# Side-chain chemistry at an antibody interface with ChaB

The target was ChaB, a small protein annotated as a cation transport regulator. Its site combined a central helix with neighbouring loops and shorter stretches of helix, presenting both charged and nonpolar side chains.

Target sequence: MEATWMPHSEHGEIHDRAELPESVYAFPRQRKEPLTDATHVKNALARFDQVEGVSDADRDLAFANIKKAAAHYGVELHENNWRELGR

Starting antibody Fv: VH: EVQLVQSGAEVKKPGESLKISCKGSGYTFTDYRIGWVRQMPGKGLEWMGDIDIYFDDQTYSEKFKVQVTISADKSISTAYLQWSSLKASDTAMYYCARMPNNPNDDLEGVIDYWGQGTLVTVSS VL: DIVMTQTPLSLSVTPGQPASISCRSSQSLYRGWMPNQLHWYLQKPGQSPQLLIYKVSNRFSGVPDRFSGSGSGTDFTLKISRVEAEDVGVYYCSQSTYIPITFGQGTKVEIK

Here is the predicted structure of the unmutated complex.
């Protein structure tokens, strides 16, 4: 799965939700679960099943984004796909 | 210093709408999540959902996801809990809750400061 | 959903004596990528809850050192080494390792 997430290296203050690029999020189109640091990666994993209005394809992409962000921030993740969470 | 001040008690009838508020002060409002916790009369605590203020990113408990809307207005440091159609079973105390989003603490879902509560009474 | 079970549900303590409250989760609160997210709150009579202990054993700012937490996996304990009059109220454990966040049913602590 090809991830859309990109590291968030420099930002000004955010005053409007539309100012953040979609590449910040695990679910880019929905703008859900930001991946800006290790804590947010862990939050996104913990909250993954609660994201509404998403397809299985959206979840495939989101998990690919989370894996890329986890590697970048040093979060150890052994699950290979999102269906392995929550078990 | 850190304060979460909630709107006042409400007395409503079934079918009416309601929006209650939680204003945060003494800290950078956008650095935290605001959660909502229900306490029914004589009962324990139930997490309803929360919002990451900076990202406007909500998470809902499955039990509450179709019953309430969580939102915020960053410009006035205020979070909201809203019903479109109240039921008698919504009678409860509602607390807003500040939840750390600190990357250095590995915290998820802890509530470090609580609002004073908003009592909502729904009766015919 | 993770069920949090507290024992006892009510506790009557002579002032100055220790108290111990158990909290058990329906499944392990340890995940490989996340520390145990087990927290303790006190709701004093007529007040909002307040944080006492976060992540099992960390005392929140201003919490007296007579409060301590311990445990792992499914079994957690809050101890009060010497109960004082100001410690009365309902104690709740909470887990946030899994969503939804869930709370124990509460333990009412009273002074004899």
């Amino acid at each position: 799965m090809e991830a859309t997430w990109m590291p968030h290296s420099e930002h000004g203050e955010i005053h409007d939700r539309a100012e953040l690029p979609e590449s910040v999020y695990a679910f880019p189109r929905q703008r859900k679960e930001p991946l800006t640091d290790a804590t947010h990666v862990k939050n996104a994993l913990a909250r993954f099943d609660q994201v509404e209005g998403v397809s299985d394809a959206d979840r495939d992409l989101a998990f690919a984004n989370i894996k890329k962000a986890a590697a970048h921030y040093g979060v150890e993740l052994h699950e290979n796909n999102w269906r392995e969470l929550g078990r | 210093e850190v304060q979460l001040v909630q709107s006042g008690a409400e007395v409503k009838k079934p079918g009416e709408s309601l929006k209650i508020s939680c204003k945060g002060s003494g800290y950078t409002f956008t650095d935290y999540r605001i959660g909502w916790v229900r306490q029914m009369p004589g009962k324990g605590l139930e997490w309803m959902g929360d919002i990451d203020i900076y990202f406007d990113d909500q998470t809902y408990s499955e039990k509450f996801k179709v019953q309430v809307t969580i939102s915020a207005d960053k410009s006035i440091s205020t979070a909201y809990l809203q019903w479109s159609s109240l039921k008698a079973s919504d009678t409860a105390m509602y607390y807003c809750a500040r939840m750390p989003n600190n990357p250095n603490d590995d915290l998820e879902g802890v509530i470090d400061y609580w609002g004073q509560g908003t009592l909502v009474t729904v009766s015919s | 959903d993770i069920v949090m079970t507290q024992t006892p549900l009510s506790l009557s303590v002579t002032p100055g004596q220790p108290a111990s409250i158990s909290c058990r989760s329906s499944q392990s609160l340890y995940r490989g990528w996340m520390p145990n997210q087990l927290h303790w709150y006190l709701q004093k009579p007529g007040q909002s809850p307040q944080l006492l202990i976060y992540k099992v054993s960390n005392r929140f700012s201003g919490v007296p050192d007579r409060f301590s937490g311990s445990g792992s996996g499914t079994d957690f304990t809050l101890k009060i080494s010497r109960v004082e009059a100001e410690d009365v109220g309902v104690y709740y454990c909470s887990q946030s390792t899994y969503i939804p966040i869930t709370f124990g049913q509460g333990t009412k602590v009273e002074i004899k």

Nothing was measured in a laboratory: both the structures and the effect of each swap were computed predictions. Antibody residues are marked HC (heavy chain) or LC (light chain), and unmarked residues belong to ChaB. Numbering is sequential along each chain and follows no antibody scheme. Each variant was built on, and compared with, the best design up to that point, called the parent sequence.

## The heavy-chain loops and the light-chain rim

The first variant combined HC T59→V + LC G32→S. HC T59, in CDR-H2, had hydrogen-bonded to R47 and rested against R47 and Q50, while LC G32, in CDR-L1, had no lasting contact. In this binder, the pair boosted predicted binding, and the variant became the parent sequence.

The valine kept both neighbours without the hydrogen bond, and the serine lay against E76 and bonded to its backbone. CDR-H3 also shifted, gaining a hydrogen bond from HC N101 to H40 and losing salt bridges from HC D106 to K42 and HC E108 to R47. The serine's new foothold may have helped, but neither swap was tested alone.

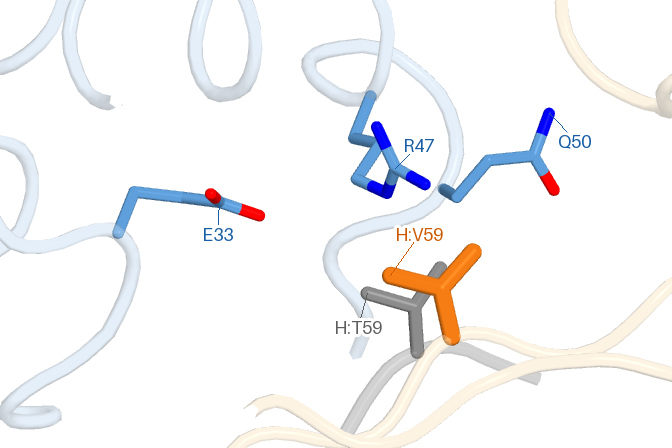
HC T59→V is shown with target E33, R47 and Q50, with the old side chain gray, the new one orange and target residues blue. Here and below, any dashes link polar atoms that lie close in one sampled model; the text counts only contacts that most of the models share.

HC F55→N replaced a CDR-H2 ring that had nestled among R17, L20, Y25, P34, T36 and H40. In the presence of this swap, predicted binding appeared greatly diminished. The antibody could no longer be placed with confidence, probably because a small polar amide could not fill a partly nonpolar hollow as the ring had.

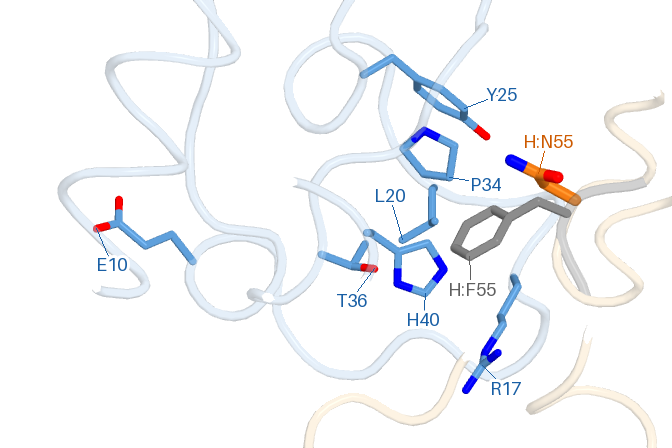
HC F55→N is shown among target E10, R17, L20, Y25, P34, T36 and H40.

HC E108→Q neutralized a CDR-H3 acid that had formed a salt bridge with K42 and both touched and hydrogen-bonded to T39. With this swap, modelled binding weakened. The glutamine merely leaned on K42. Since the two side chains are nearly the same shape, the negative charge was the likely advantage beside this lysine.

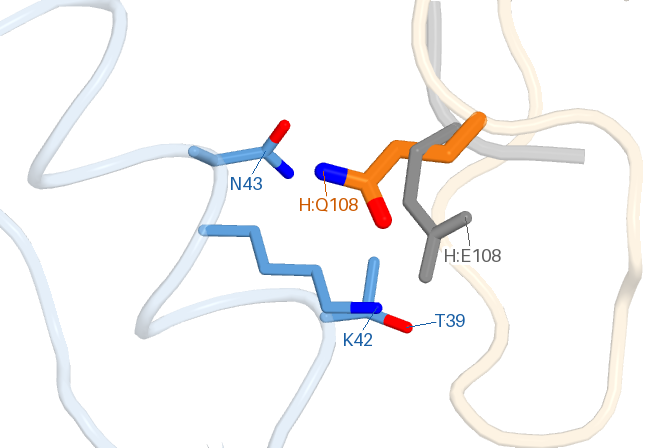
HC E108→Q is shown beside target T39, K42 and N43.

In LC S32→D + LC Y98→F, the serine had held the backbone of E76, whereas the CDR-L3 tyrosine had no regular partner. In this binder, the pair reduced predicted binding. The aspartate touched and hydrogen-bonded to H78 instead, and the phenylalanine reached G86. An acid may have been poorly suited to the neighbourhood of E76, although this variant did not separate the two effects.

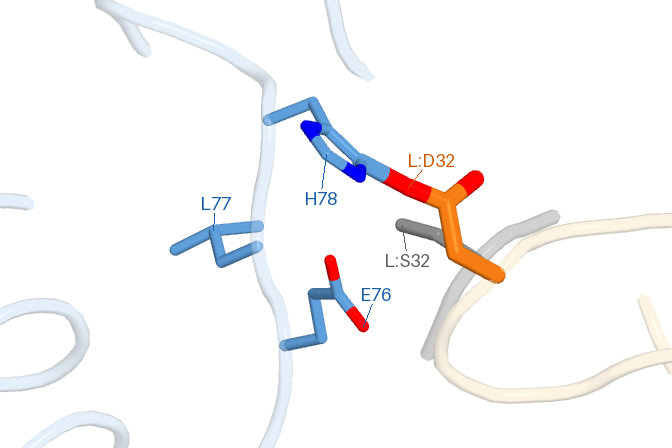
LC S32→D is shown with target E76, L77 and H78.

LC Q27→Y changed a CDR-L1 residue that had only grazed R87. In the presence of the tyrosine, computed binding appeared diminished. The ring settled against R87 and HC D56 gained a backbone hydrogen bond to R17, while HC P103 lost touch with T39. These mixed changes did not clearly explain the decline.

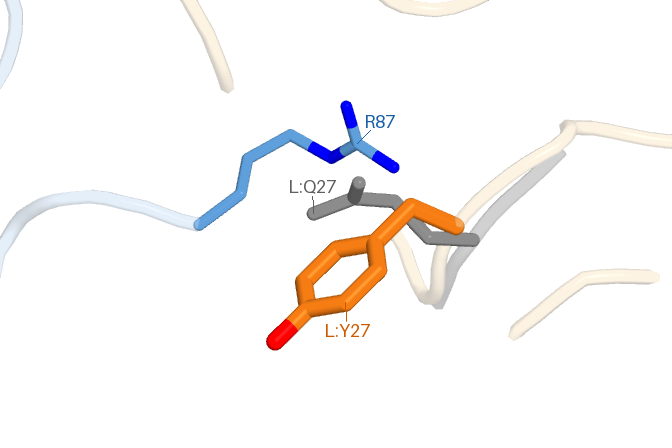
LC Q27→Y is shown next to target R87.

## Around the central helix

The next variant carried HC F55→D + HC N101→Y + HC E108→G + LC S32→M. The phenylalanine had filled the hollow by L20 and P34, and the asparagine had hydrogen-bonded to H40 and N43. The glutamate had engaged T39 and K42, and the serine E76.

With these swaps, predicted binding weakened sharply, and no reliable complex emerged. Losing the ring had already been costly alone, so an acid in its place was a plausible cause, but any of the other swaps could have contributed.

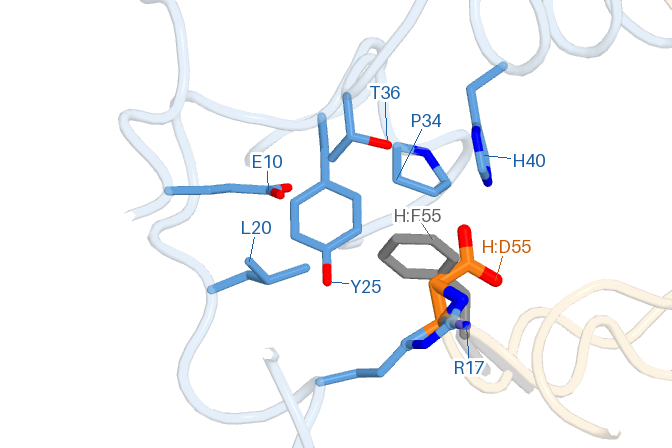
HC F55→D is shown among target E10, R17, L20, Y25, P34, T36 and H40.

Another combination was HC D57→K + HC N102→S + LC Q27→W + LC M34→Q. The CDR-H2 aspartate had paired with K32 and bonded to the backbone of E33, and the methionine had lain against K42 and A46. The asparagine and glutamine had only brushed T39 and R87, respectively.

In this binder, the set severely reduced predicted binding and left the docking uncertain. A lysine facing K32 may have turned attraction into repulsion, though its share of the loss was unknown.

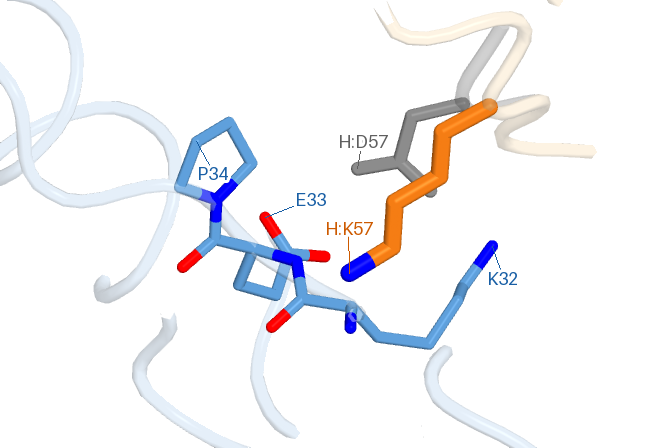
HC D57→K is overlaid on the parent's pose beside target K32, E33 and P34.

HC P103→Q + LC I99→E altered the third loop of each chain. The proline had touched D37 and T39, and the isoleucine had covered A46, R47 and Q50. In the presence of both swaps, modelled binding appeared diminished.

The glutamine made a backbone hydrogen bond to T39, while the glutamate touched only R47 and formed no salt bridge. Elsewhere, LC W33 gained a backbone bond with E76, but HC D57 lost its bond to E33. Reduced nonpolar coverage of the helix was one possible reason for the decline.

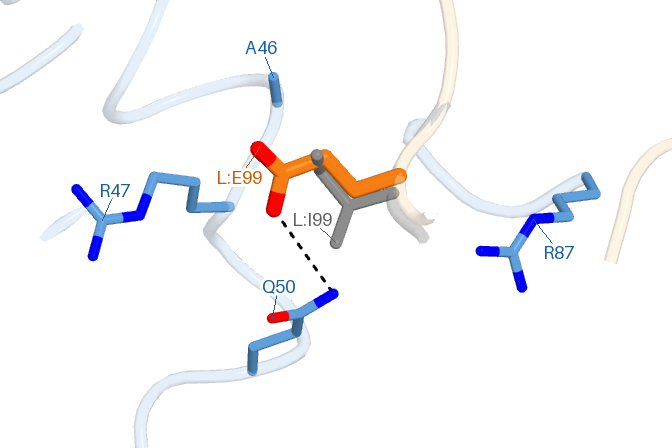
LC I99→E is shown with target A46, R47, Q50 and R87.

HC D52→Y replaced a short CDR-H2 acid that had hydrogen-bonded to H40. With this swap alone, predicted binding weakened drastically, and the complex had no dependable arrangement. The tyrosine probably both sacrificed that bond and crowded a space suited to a small side chain.

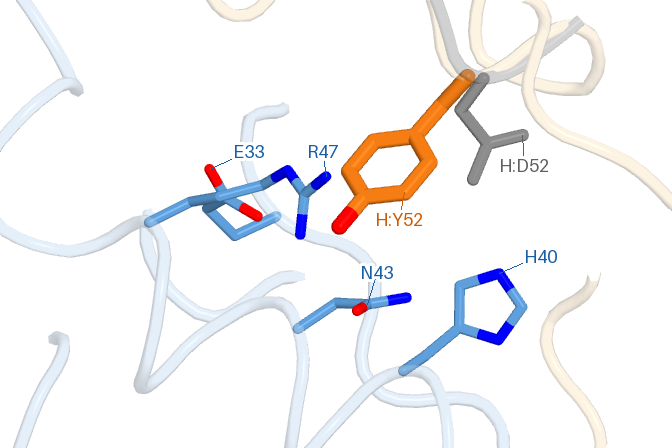
HC D52→Y is overlaid on the parent's pose with target E33, H40, N43 and R47.

In HC R33→Y + LC W33→F, the CDR-H1 arginine had pressed against the similarly charged R47. The CDR-L1 tryptophan had spread across K42, L45, A46, E76 and L77. In this binder, the pair did not appreciably alter predicted binding, and it was not carried forward.

The tyrosine touched N43 and R47 and hydrogen-bonded to N43, while the phenylalanine sat among L45, L77 and L85. Removing an apparent charge conflict thus brought no net gain. Both swaps may have been neutral, or their effects may have cancelled.

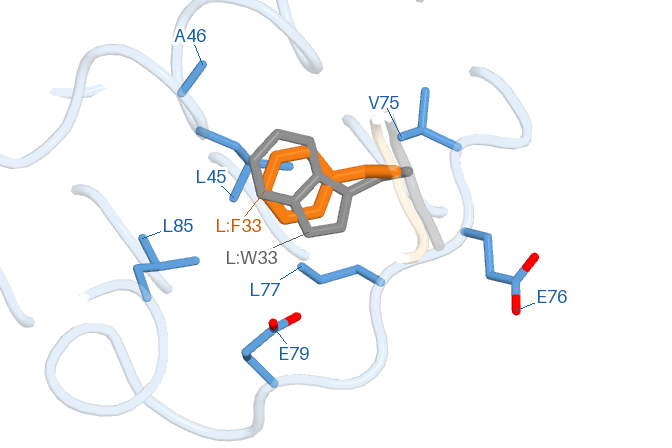
LC W33→F is shown with target L45, A46, V75, E76, L77, E79 and L85.

## The loops flanking the helix

LC S32→R put a long, positive side chain where serine had bonded to the backbone of E76. In the presence of the arginine, predicted binding appeared much diminished, with no trustworthy placement on ChaB. Although the target loop was acidic, fit seemed to matter more than opposite charge. The earlier aspartate and methionine variants were also consistent with a preference for a small, neutral residue here.

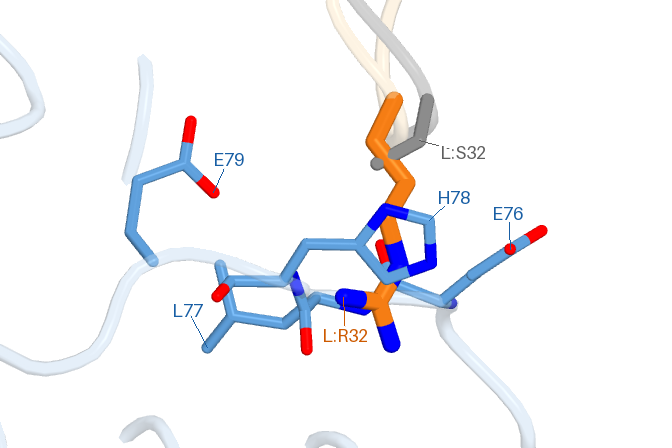
LC S32→R is overlaid on the parent's pose near target E76, L77, H78 and E79.

HC D57→E lengthened by one carbon the acid that had paired with K32 and bonded to the backbone of E33. With this swap, predicted binding improved, and the variant became the parent sequence. The glutamate kept the backbone bond, still lay near the negative charge of E33, and formed its salt bridge with R17 instead. Its extra reach probably allowed a more comfortable fit against this loop.

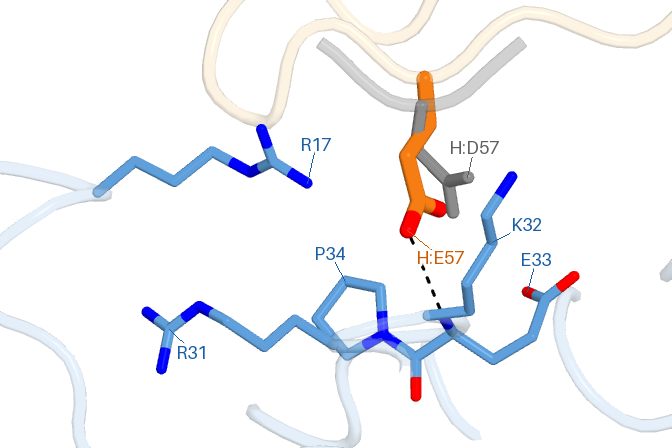
HC D57→E is shown with target R17, R31, K32, E33 and P34.

That parent received HC E108→K + LC Q27→D + LC W33→F + LC I99→W. The glutamate had engaged T39 and K42, and the glutamine had no persistent contact. The tryptophan had covered K42, L45, A46 and L77, and the isoleucine R47 and Q50.

In this binder, the combination greatly reduced modelled binding, and no contacts could be assigned reliably. Charge reversal beside K42 and extra bulk at LC position 99 were reasonable suspects, but neither was isolated.

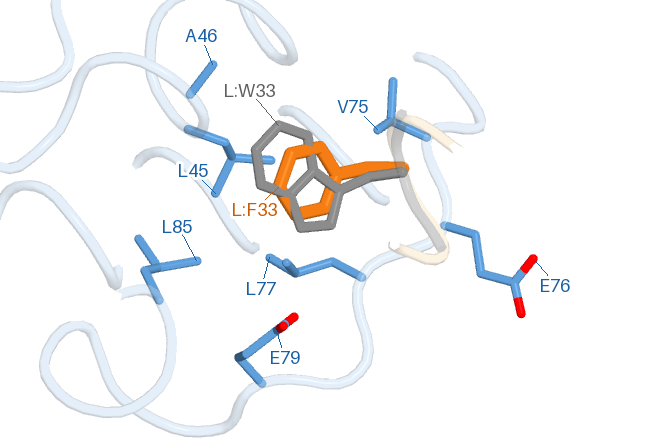
LC W33→F is shown near target L45, A46, V75, E76, L77, E79 and L85.

Next came HC V59→T + HC I111→L + LC W33→F + LC Y98→F. The valine had rested on R47 and Q50, and the tryptophan on K42, L45, A46 and L77. Neither the CDR-H3 isoleucine nor the tyrosine had touched ChaB consistently. In the presence of these swaps, predicted binding appeared enhanced, and all four entered the parent sequence.

The restored threonine hydrogen-bonded to R47 again. LC F33 fitted among L45, L77 and L85, and its backbone bonded to that of E76. LC F98 skimmed L85, HC L111 had no stable contact, and HC E108 stopped resting on T39. The leucine cluster and added hydrogen bonds offered a likely explanation, but the credit belonged to the set, especially as LC W33→F had also appeared in neutral and much poorer variants.

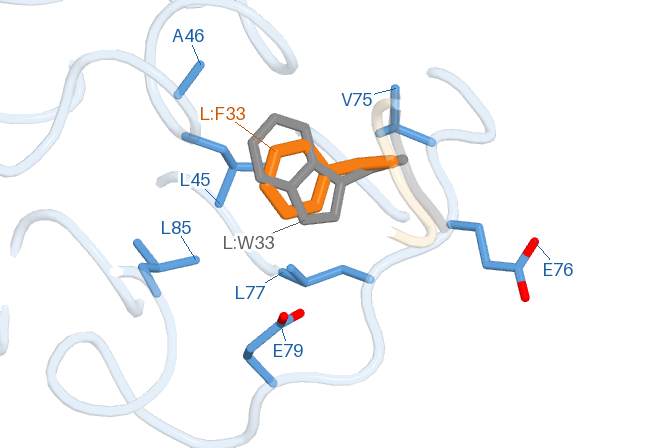
LC W33→F is shown beside target L45, A46, V75, E76, L77, E79 and L85.

HC E57→D shortened the CDR-H2 acid again. In this parent, the glutamate had bonded to the backbone of E33 but showed no salt bridge to R17. With the aspartate, computed binding weakened.

The shorter acid kept the E33 bond, regained K32 and touched P34. Some contacts were added elsewhere, but HC F55 lost its backbone bond to R17, and LC F33 lost its hold on E76 and L77. Glutamate was therefore favored in both backgrounds, perhaps through the way it seated the whole antibody more than through any single salt bridge.

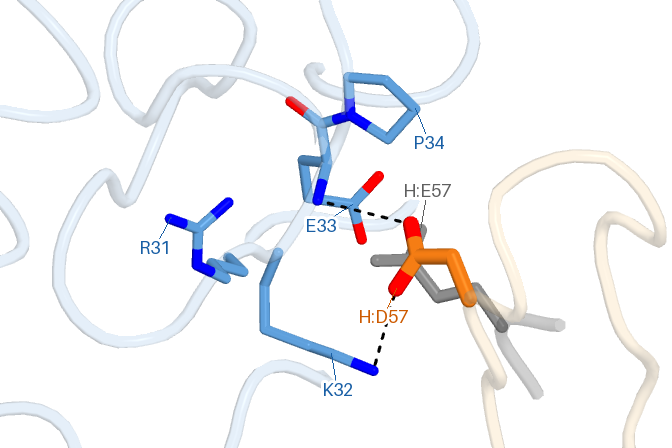
HC E57→D is shown with target R31, K32, E33 and P34.

## The helix face and its light-chain neighbours

A further variant combined HC R33→F + HC N101→S + LC S32→R + LC F33→Y. The arginine had lain near R47, and the asparagine had bonded to H40 and N43. The serine had touched E76 and H78, and the phenylalanine had occupied the leucine cluster.

In this binder, the swaps sharply reduced predicted binding and gave no convincing complex. LC S32→R had done similar damage alone and might have sufficed, so little could be concluded about the others.

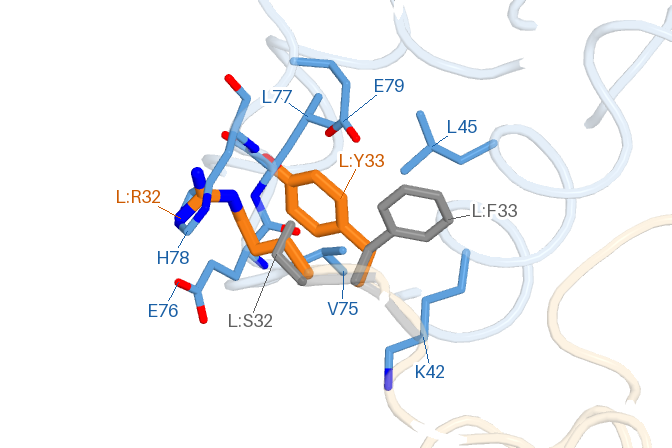
LC F33→Y + LC S32→R are overlaid on the parent's pose with target K42, L45, V75, E76, L77, H78 and E79.

LC I99→V trimmed a side chain that had rested against R47 and Q50. In the presence of the valine, predicted binding appeared essentially unaffected, and the parent sequence kept isoleucine. The valine retained both neighbours, reached A46 and made a backbone hydrogen bond to R87. Either branched, nonpolar residue seemed adequate, and the added contacts brought no evident benefit.

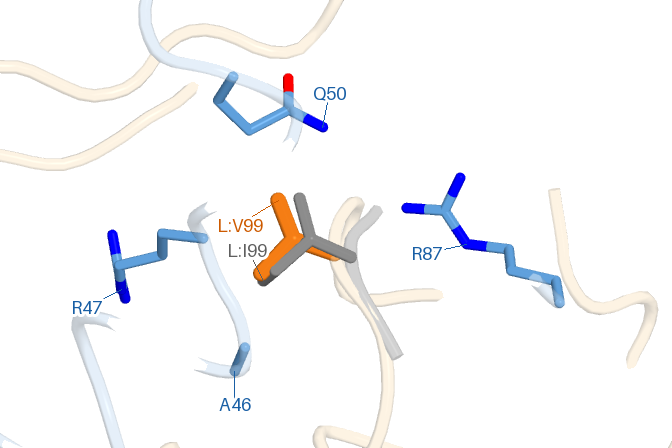
LC I99→V is shown with target A46, R47, Q50 and R87.

## The interface as a whole

The best design overall was the one produced by HC V59→T + HC I111→L + LC W33→F + LC Y98→F.

Its sequence: VH: EVQLVQSGAEVKKPGESLKISCKGSGYTFTDYRIGWVRQMPGKGLEWMGDIDIYFDEQTYSEKFKVQVTISADKSISTAYLQWSSLKASDTAMYYCARMPNNPNDDLEGVLDYWGQGTLVTVSS VL: DIVMTQTPLSLSVTPGQPASISCRSSQSLYRSFMPNQLHWYLQKPGQSPQLLIYKVSNRFSGVPDRFSGSGSGTDFTLKISRVEAEDVGVYYCSQSTFIPITFGQGTKVEIK

It differed from the start by HC D57→E + HC I111→L + LC G32→S + LC W33→F + LC Y98→F, with HC position 59 back at threonine. Its predicted binding was far better than that of the start, and its interface was modelled with confidence.

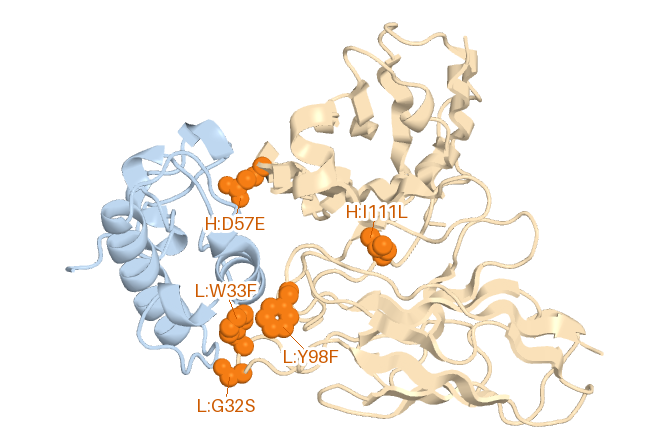
The whole final complex is shown with ChaB pale blue, the antibody pale orange and side chains that differ from the start as orange spheres.

On the heavy chain, the predictions favored an aromatic HC F55 against L20, P34 and H40, and a short HC D52 bonded to H40. They also preferred glutamate to aspartate at HC position 57, and to glutamine at HC position 108 near K42, although the final model showed only packing against that lysine. Single swaps supported each of these choices. HC D50 and HC T59 at R47, and HC N101 at H40 and N43, supplied polar contacts whose individual worth was untested.

On the light chain, the predictions favored a small LC S32 beside E76 and a modest, branched nonpolar residue at LC position 99 over R47 and Q50. LC F33 suited the cluster of L45, L77 and L85, though its support came only from a combination.

The predictions argued against a small polar residue at HC position 55, bulk at HC position 52 or LC position 32, and tyrosine at LC position 27. Less directly, they disfavored lysine at HC positions 57 and 108, and an acid or large ring at LC position 99. Across the site, they favored side chains matched to the local space and charge, and an extra contact alone did not assure better predicted binding.